The target was a gamma-glutamylcyclotransferase from Verrucomicrobiota, or possibly one domain of it, with this sequence: MDYPYFAYGSNMSLDQMSLRCPGAKLLNSARLEGWKYYINSDGYAGIQESEGQHVMGGLWILKDEHWKSLDSYEAVDLGFYTKAKIMVHDNLSRINKECIVYLSTNRNYGIPSKDYQDGVIQGARDMGLSENYICYLESWRTGQPSSHSLK

Its site combined helices, strands and loops, and the starting design against it was a helical minibinder of 64 residues: MTPKQAADLGYFFMPSPQFKFLFRELRLYAERGEPDSAESRRLQGKLAEALRINAPAIRRILSQ

Folding the sequences together gives this model.
């Protein structure tokens, strides 16, 4: 059945999601309070709890076939990502929604490839995220930014 | 294959930790002269399964 999905990395990109999950329905941008975005040492996006920080992303409505494709794509059975339910703030309706999110099991910081992070940045622009947040995403290209750079 | 098809395949495979891991590991087994080891054959099975799950998307890209 249909269920909300919070995307904070490359799955914010409309072009990439149209290939991965044809027919997935985009709702809005969303905010996850008390977490921070990072790039793991494999070069992929993750999020982790961090008081006073937040993650911006996009909300999608996914069907069963989409979940099957994404679970494979994110290597859930290999343990690269795990699924969790979290509460995010829907920026349009201004209510909290329970969503599934993919959490990286790799908590070590790294640097993304240019092409990977280009896709994340395009996704952030597709979601209409602020220039301040996009600058934060850009700062990961050279390694872990200062914890005070996100506002 | 057209430039757009190639770009769309890149957008499909490049951000996937599963495909990146499987391609890298299988290449390393082959380079070490161990393409038929038990672990290499297990990973080949996982790659085949991942390609099968995603075959409709891949075929759609290749048929555009």
């Amino acid at each position: 059945m249909d269920y909300p999905y919070f995307a904070y990395g490359s799955n914010m990109s409309l072009d990439q999601m149209s290939l991965r999950c044809p027919g997935a329905k985009l709702l809005n941008s969303a905010r996850l309070e008390g977490w921070k975005y990072y790039i793991n040492s494999d070069g992929y996006a993750g999020i982790q709890e961090s008081e006073g920080q937040h993650v911006m992303g996009g909300l999608w409505i996914l069907k069963d076939e989409h979940w099957k494709s994404l679970d494979s794509y994110e290597a859930v059975d290999l343990g690269f990502y795990t699924k969790a339910k979290i509460m995010v703030h829907d920026n349009l309706s201004r209510i909290n929604k329970e969503c599934i999110v993919y959490l990286s099991t790799n908590r070590n910081y790294g640097i993304p490839s240019k092409d990977y992070q280009d896709g994340v940045i395009q996704g952030a622009r597709d979601m209409g995220l602020s220039e301040n947040y996009i600058c934060y995403l850009e700062s990961w290209r050279t390694g872990q930014p200062s914890s005070h750079s996100l506002k | 294959m057209t430039p757009k098809q190639a770009a769309d395949l890149g957008y499909f495979f490049m951000p996937s930790p599963q495909f990146k891991f499987l391609f890298r590991e299988l290449r390393l087994y082959a380079e070490r002269g161990e393409p038929d080891s038990a672990e290499s054959r297990r990973l080949q099975g996982k790659l085949a399964e991942a390609l099968r799950i995603n075959a409709p998307a891949i075929r759609r890209i290749l048929s555009q």

On the target, aromatic Y44, Y73, F80, Y81 and Y116 and aliphatic L19, A75 and L78 offered nonpolar surface, mixed with polar residues such as R20, D42 and S72. Every structure here was computed, as was every verdict on whether an edit helped, hurt or left binding alone; nothing was measured. Edits always refer to the binder, and each mutant was compared with the current lead, initially the starting design.

The first mutant was Y11V+I61W. Y11, in the binder's first helix, lay against target Q16 and made a backbone hydrogen bond to target R20, while I61, in the third helix, touched target L19. The pair brought a predicted loss, and the mutant could not be placed reliably. Either removing the ring or crowding the target leucine might have been responsible.

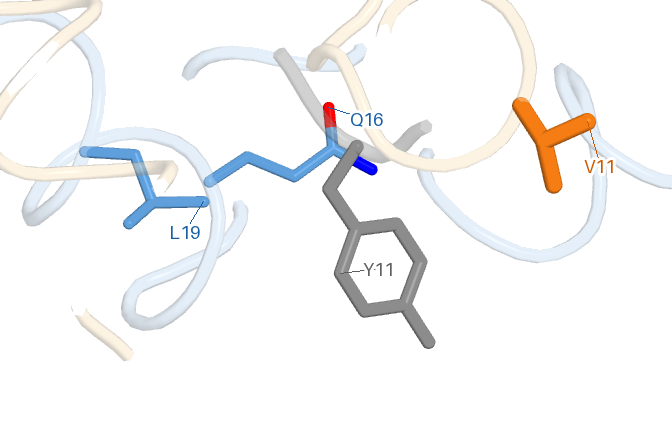
Y11V is overlaid on the earlier design's pose, with the old side chain gray, the new one orange, and target Q16 and L19 blue. The close-ups each come from a single predicted structure, whose polar contacts are dashed; only those that persist from model to model count as bonds in the text.

I53T altered a third-helix residue that rested against target K68 and S72. A predicted loss followed, with no dependable binding geometry. Threonine is smaller and more polar than isoleucine, so it probably covered this patch less well.

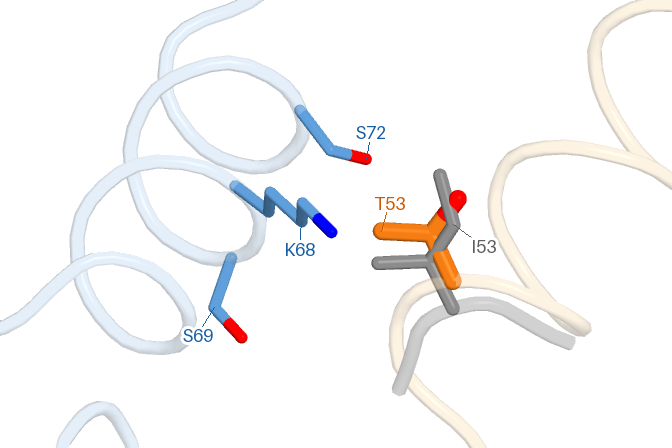
I53T is shown with target K68, S69 and S72.

K20R changed a second-helix lysine that hydrogen-bonded to the backbone of target D42 and leaned on target Y44. This was a predicted gain, and the mutant became the current lead. Arginine kept those contacts and added a hydrogen bond to target Y44, while binder Q18 picked up contact with target Y73. The broad guanidinium group likely helped by reaching the tyrosine and the backbone at once.

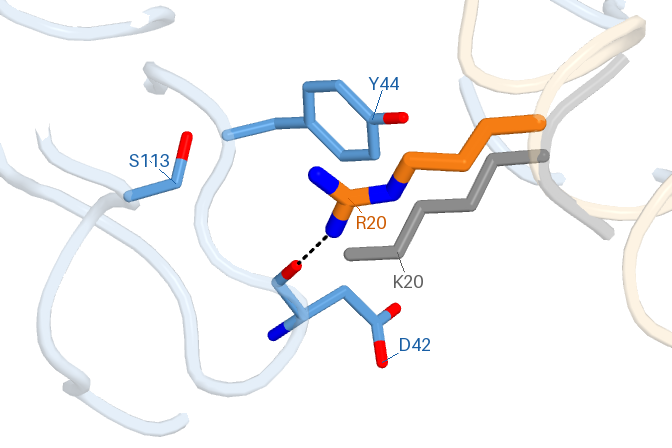
K20R appears beside target D42, Y44 and S113.

Q18L replaced a second-helix glutamine that touched target S72, Y73 and A75 and shared a backbone hydrogen bond with that tyrosine. Predicted binding was essentially unchanged, and the edit was not kept. Leucine still met target S72 and A75, and binder Y11 made a backbone hydrogen bond to target R20. The glutamine's amide therefore seemed dispensable.

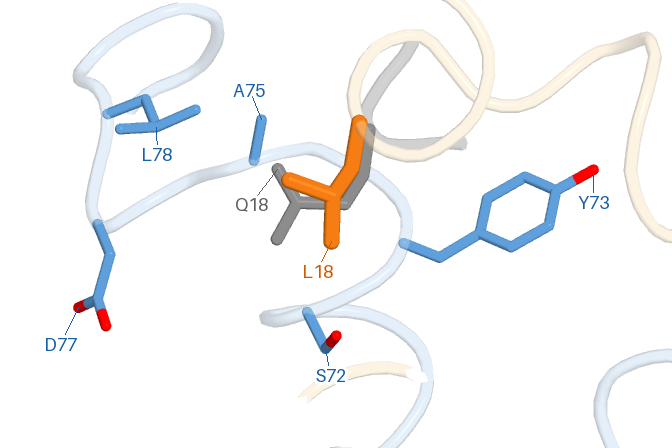
Q18L is drawn with target S72, Y73, A75, D77 and L78.

P15A+S16Y+R20Q spanned the turn between the first two helices. Binder P15 touched target R20 and Y116, loop residue S16 hydrogen-bonded with target Y44 and the backbone of target Y73, and binder R20 linked target D42 and Y44. The predicted loss was large. The new tyrosine lay against target R20 and Y73, but A15 and Q20 only grazed the target, and binder F12 and P17 each lost contacts. A bulky residue in the turn may have shifted the binder, although no edit was isolated.

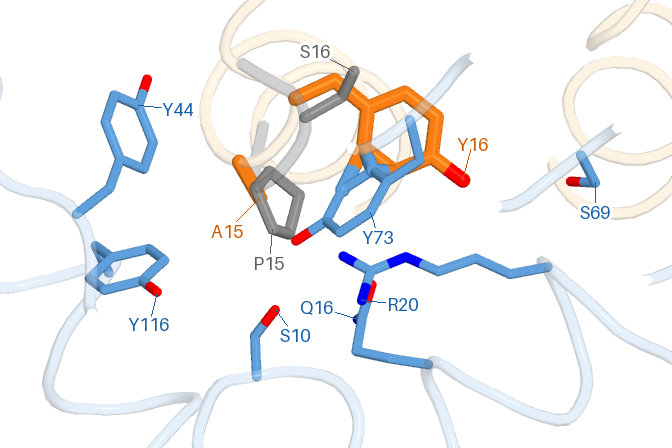
S16Y and P15A are shown among target S10, Q16, R20, Y44, S69, Y73 and Y116.

P15K+S16M+Q18D changed the same proline and serine, along with the glutamine facing target S72, Y73 and A75. It produced a large predicted loss and no trustworthy pose. Lysine near target R20 could have been repelled, and methionine lacked serine's hydroxyl, but neither explanation was tested separately.

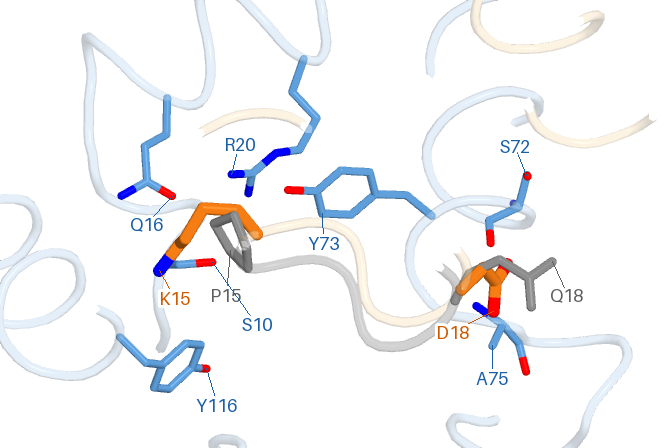
P15K and Q18D are overlaid on the earlier pose with target S10, Q16, R20, S72, Y73, A75 and Y116.

Next came F12S+F19K+R20K. First-helix F12 sat against target L19, R20 and Y73, second-helix F19 only brushed target Y73, and binder R20 bonded to target D42 and Y44. The result was a large predicted loss, with the binder's placement uncertain. The mutant undid the earlier arginine edit and removed aromatic surface, and both plausibly contributed.

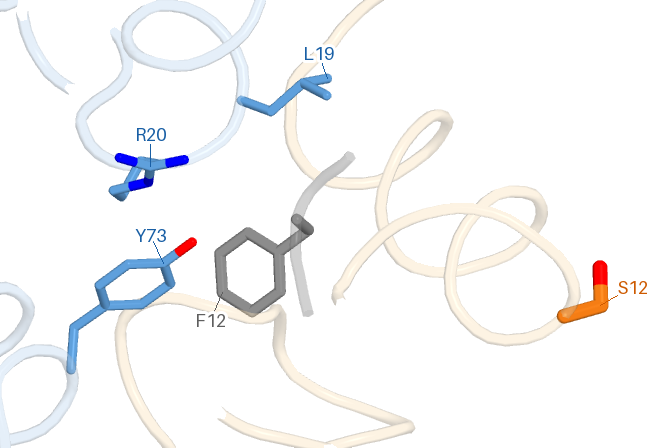
F12S is overlaid on the earlier pose beside target L19, R20 and Y73.

F12L+A57I paired an edit of that first-helix phenylalanine with one at a third-helix alanine that scarcely reached target L19. A large loss was predicted, and no reliable complex emerged. Leucine may have been a poor substitute for the flat ring, or isoleucine may have crowded the space around target L19.

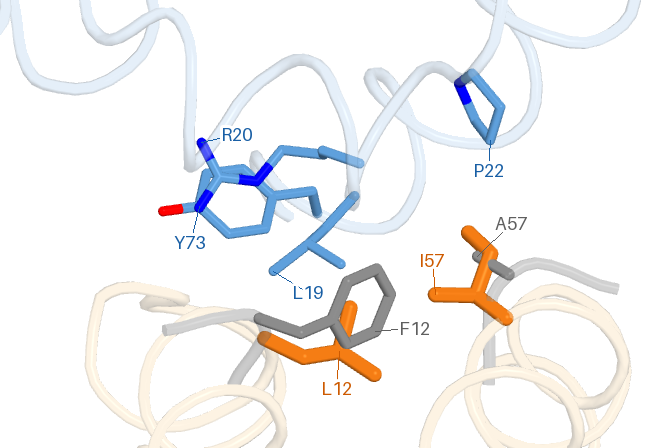
F12L and A57I appear with target L19, R20, P22 and Y73.

Q18Y put an aromatic ring where glutamine had touched target S72, Y73 and A75. It gave a large predicted loss and left the pose unresolved. Since leucine had been tolerated, the larger, rigid ring probably did not fit the interface as this lead arranged it.

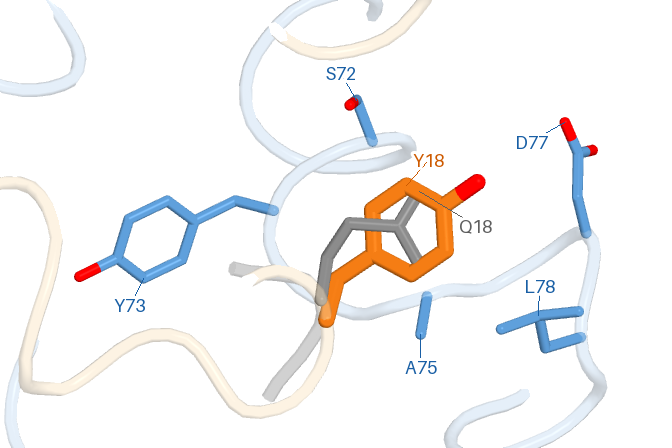
Q18Y is shown beside target S72, Y73, A75, D77 and L78.

S16M+P17I replaced the loop serine bonded to target Y44 and Y73 and the proline that began the second helix, nestled among target Y44, E74, F80 and Y81. The mutant showed a large predicted loss and could not be positioned with confidence. Serine followed by proline often starts a helix well, so local shape may have suffered along with the contacts.

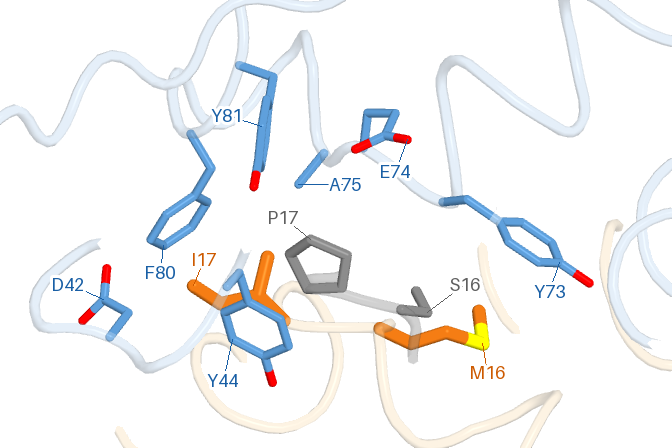
P17I and S16M are drawn with target D42, Y44, Y73, E74, A75, F80 and Y81.

K46M changed a third-helix lysine that formed a salt bridge with target D77 and touched target L78. The outcome was a predicted loss. Methionine kept the leucine contact but could not pair with the aspartate, suggesting that the charge was useful in this lead.

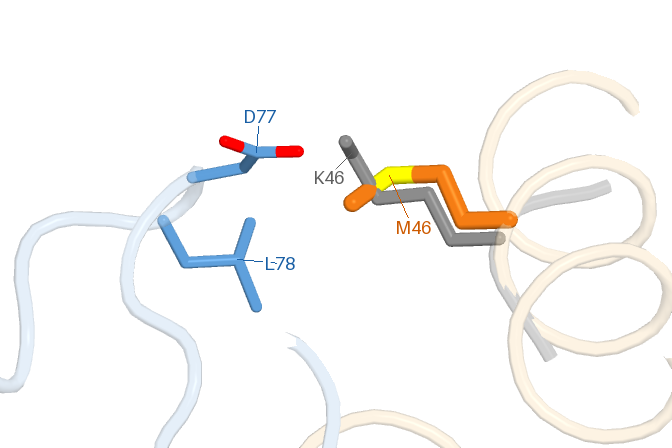
K46M appears next to target D77 and L78.

P17K+F21L edited the proline among the target's aromatic rings and a second-helix phenylalanine lying on target L78 and F80. Here the predicted loss was large, and the new contacts could not be determined. Placing a charge in largely nonpolar surroundings while shrinking the neighboring side chain was a plausible cause.

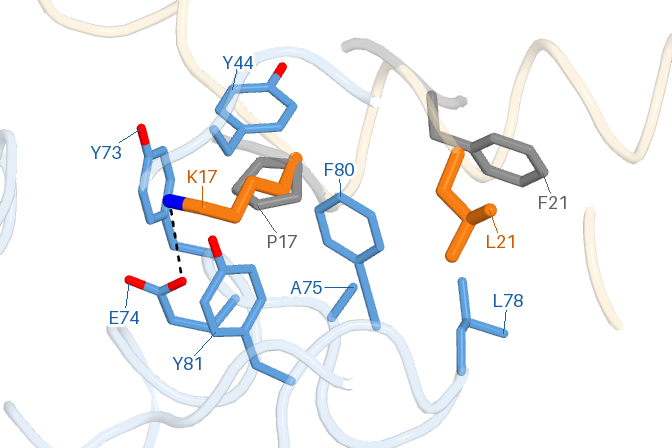
P17K and F21L are shown with target Y44, Y73, E74, A75, L78, F80 and Y81.

F12M changed only the phenylalanine against target L19, R20 and Y73. That alone caused a large predicted loss, with no credible pose. Methionine is hydrophobic but flexible, so the position seemed to need the ring's shape, consistent with the mutants that carried serine or leucine there.

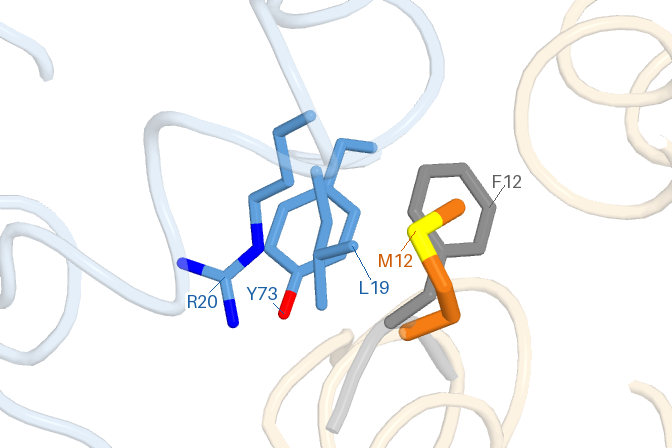
F12M is drawn beside target L19, R20 and Y73.

Q18H+R20I replaced the glutamine facing target S72, Y73 and A75 and the arginine bonded to target D42 and Y44. Together they led to a predicted loss. Histidine retained the packing and hydrogen-bonded to the backbone of target S72, whereas isoleucine hardly reached target Y44. The missing hydrogen bonds at binder position 20 were the likelier cause, though the edits were not separated.

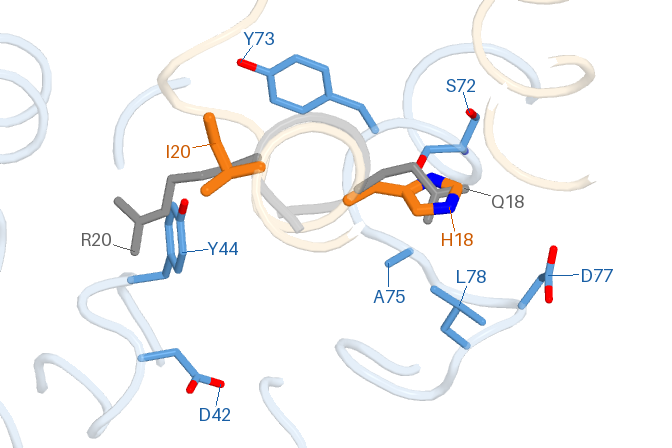
Q18H and R20I appear with target D42, Y44, S72, Y73, A75, D77 and L78.

S16V changed just the loop serine, whose backbone bonded to target Y44 and whose hydroxyl bonded to the backbone of target Y73. A large predicted loss resulted, and the binder had no well-defined placement. Like tyrosine and methionine before it, valine could not supply a small hydroxyl side chain, which this turn apparently required.

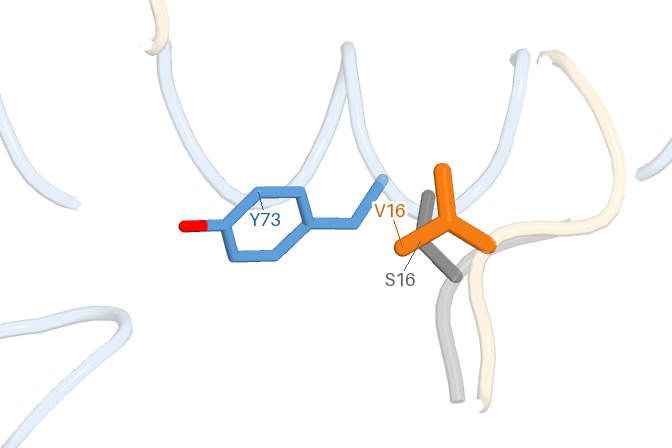
S16V is shown next to target Y73.

P15S+Q18Y+R60K touched all three helices. Binder P15 had contacted target R20 and Y116, Q18 had faced target S72, Y73 and A75, and R60 had touched target P22 and bonded to the backbone of target S18. The combination gave a large predicted gain and became the current lead.

S15 now lay against target Y116, Y18 against target S72, A75 and L78, and K60 against target L19. Binder Y11 gained contact with target D115 and Y116, including a hydrogen bond to the latter's backbone. Meanwhile, binder F12 left target R20, and binder K46 lost target D77 and L78, so its salt bridge was evidently not essential. Because Q18Y alone had been a large predicted loss, its effect appeared to depend on the accompanying edits. Replacing the rigid proline may have let the binder settle differently, but no single edit could be credited.

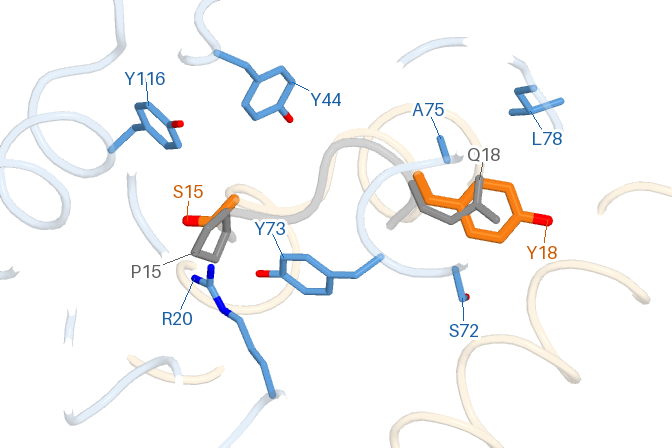
Q18Y and P15S are drawn with target R20, Y44, S72, Y73, A75, L78 and Y116.

Y18L+N54H replaced the tyrosine on target S72, A75 and L78 and a third-helix asparagine with no consistent target contact. A predicted gain made this mutant the current lead. L18 kept target S72 and A75, while H54 lay against target S69, S72 and Y73 and hydrogen-bonded to target S72, which binder I53 also now touched. The histidine's added interface was a plausible source of the gain, although the smaller leucine may have contributed.

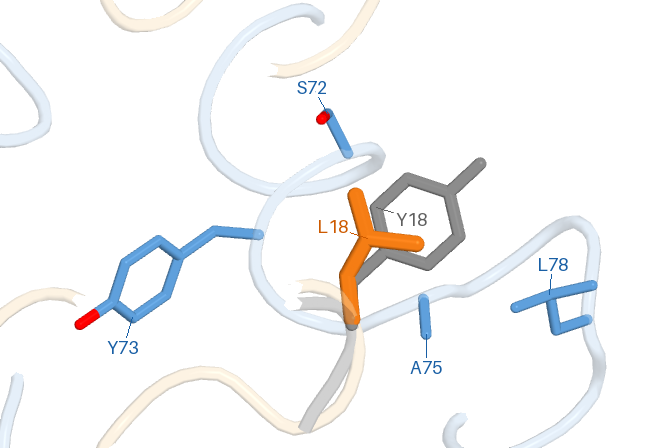
Y18L appears with target S72, Y73, A75 and L78.

R20S shortened the binder arginine that bonded to target D42 and Y44 and lay along the tyrosine. Predicted binding held about level, so the lead kept arginine. Serine preserved a hydrogen bond to target Y44, and binder M14 gained contact with target D115 and Y116. That bond, absent with lysine, glutamine and isoleucine, may have mattered more than length or charge, though the methionine's contacts could also have compensated.

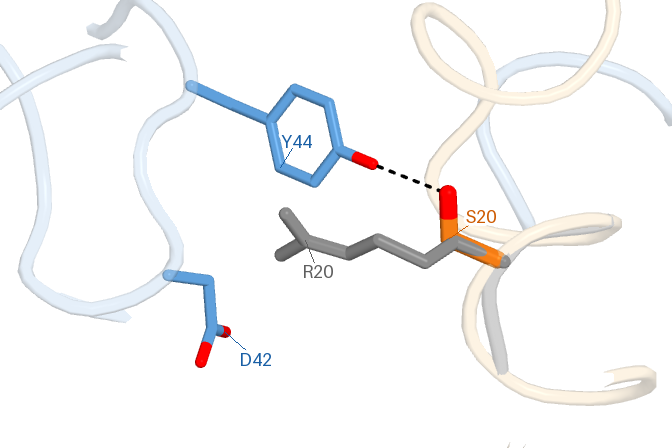
R20S is shown beside target D42 and Y44.

The best design overall carried P15S+Q18L+K20R+N54H+R60K, with a confidently modelled interface and a large predicted gain over the start. Its sequence was: MTPKQAADLGYFFMSSPLFRFLFRELRLYAERGEPDSAESRRLQGKLAEALRIHAPAIRKILSQ

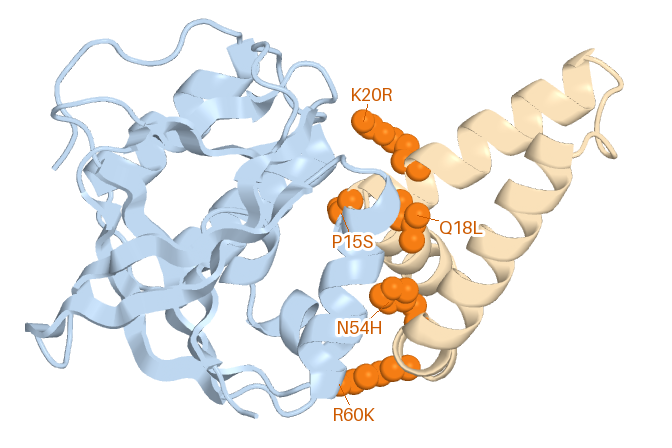
The whole final complex is shown with the target pale blue, the binder pale orange, and side chains that differ from the start as orange spheres.

The predictions favored a binder with phenylalanine at position 12 against target L19 and Y73, and serine at 16 bonded to the backbone of target Y73. Binder P17 and F21 covered the patch around target F80, although they were only edited in combinations. Position 20 did best with a hydrogen bond to target Y44, from arginine or serine, and position 53 preferred isoleucine to threonine. In the best design, binder Y11 and S15 met target Y116, L18 and H54 flanked target S72, and A57, K60 and I61 gathered around target L19.

The predictions argued against nonaromatic replacements at binder position 12, larger side chains at 16, and removing the charge at 46 while it paired with target D77. Position 18 accepted glutamine or leucine, but tyrosine was favored only alongside other edits, so bulk there was best judged together with the rest of the interface.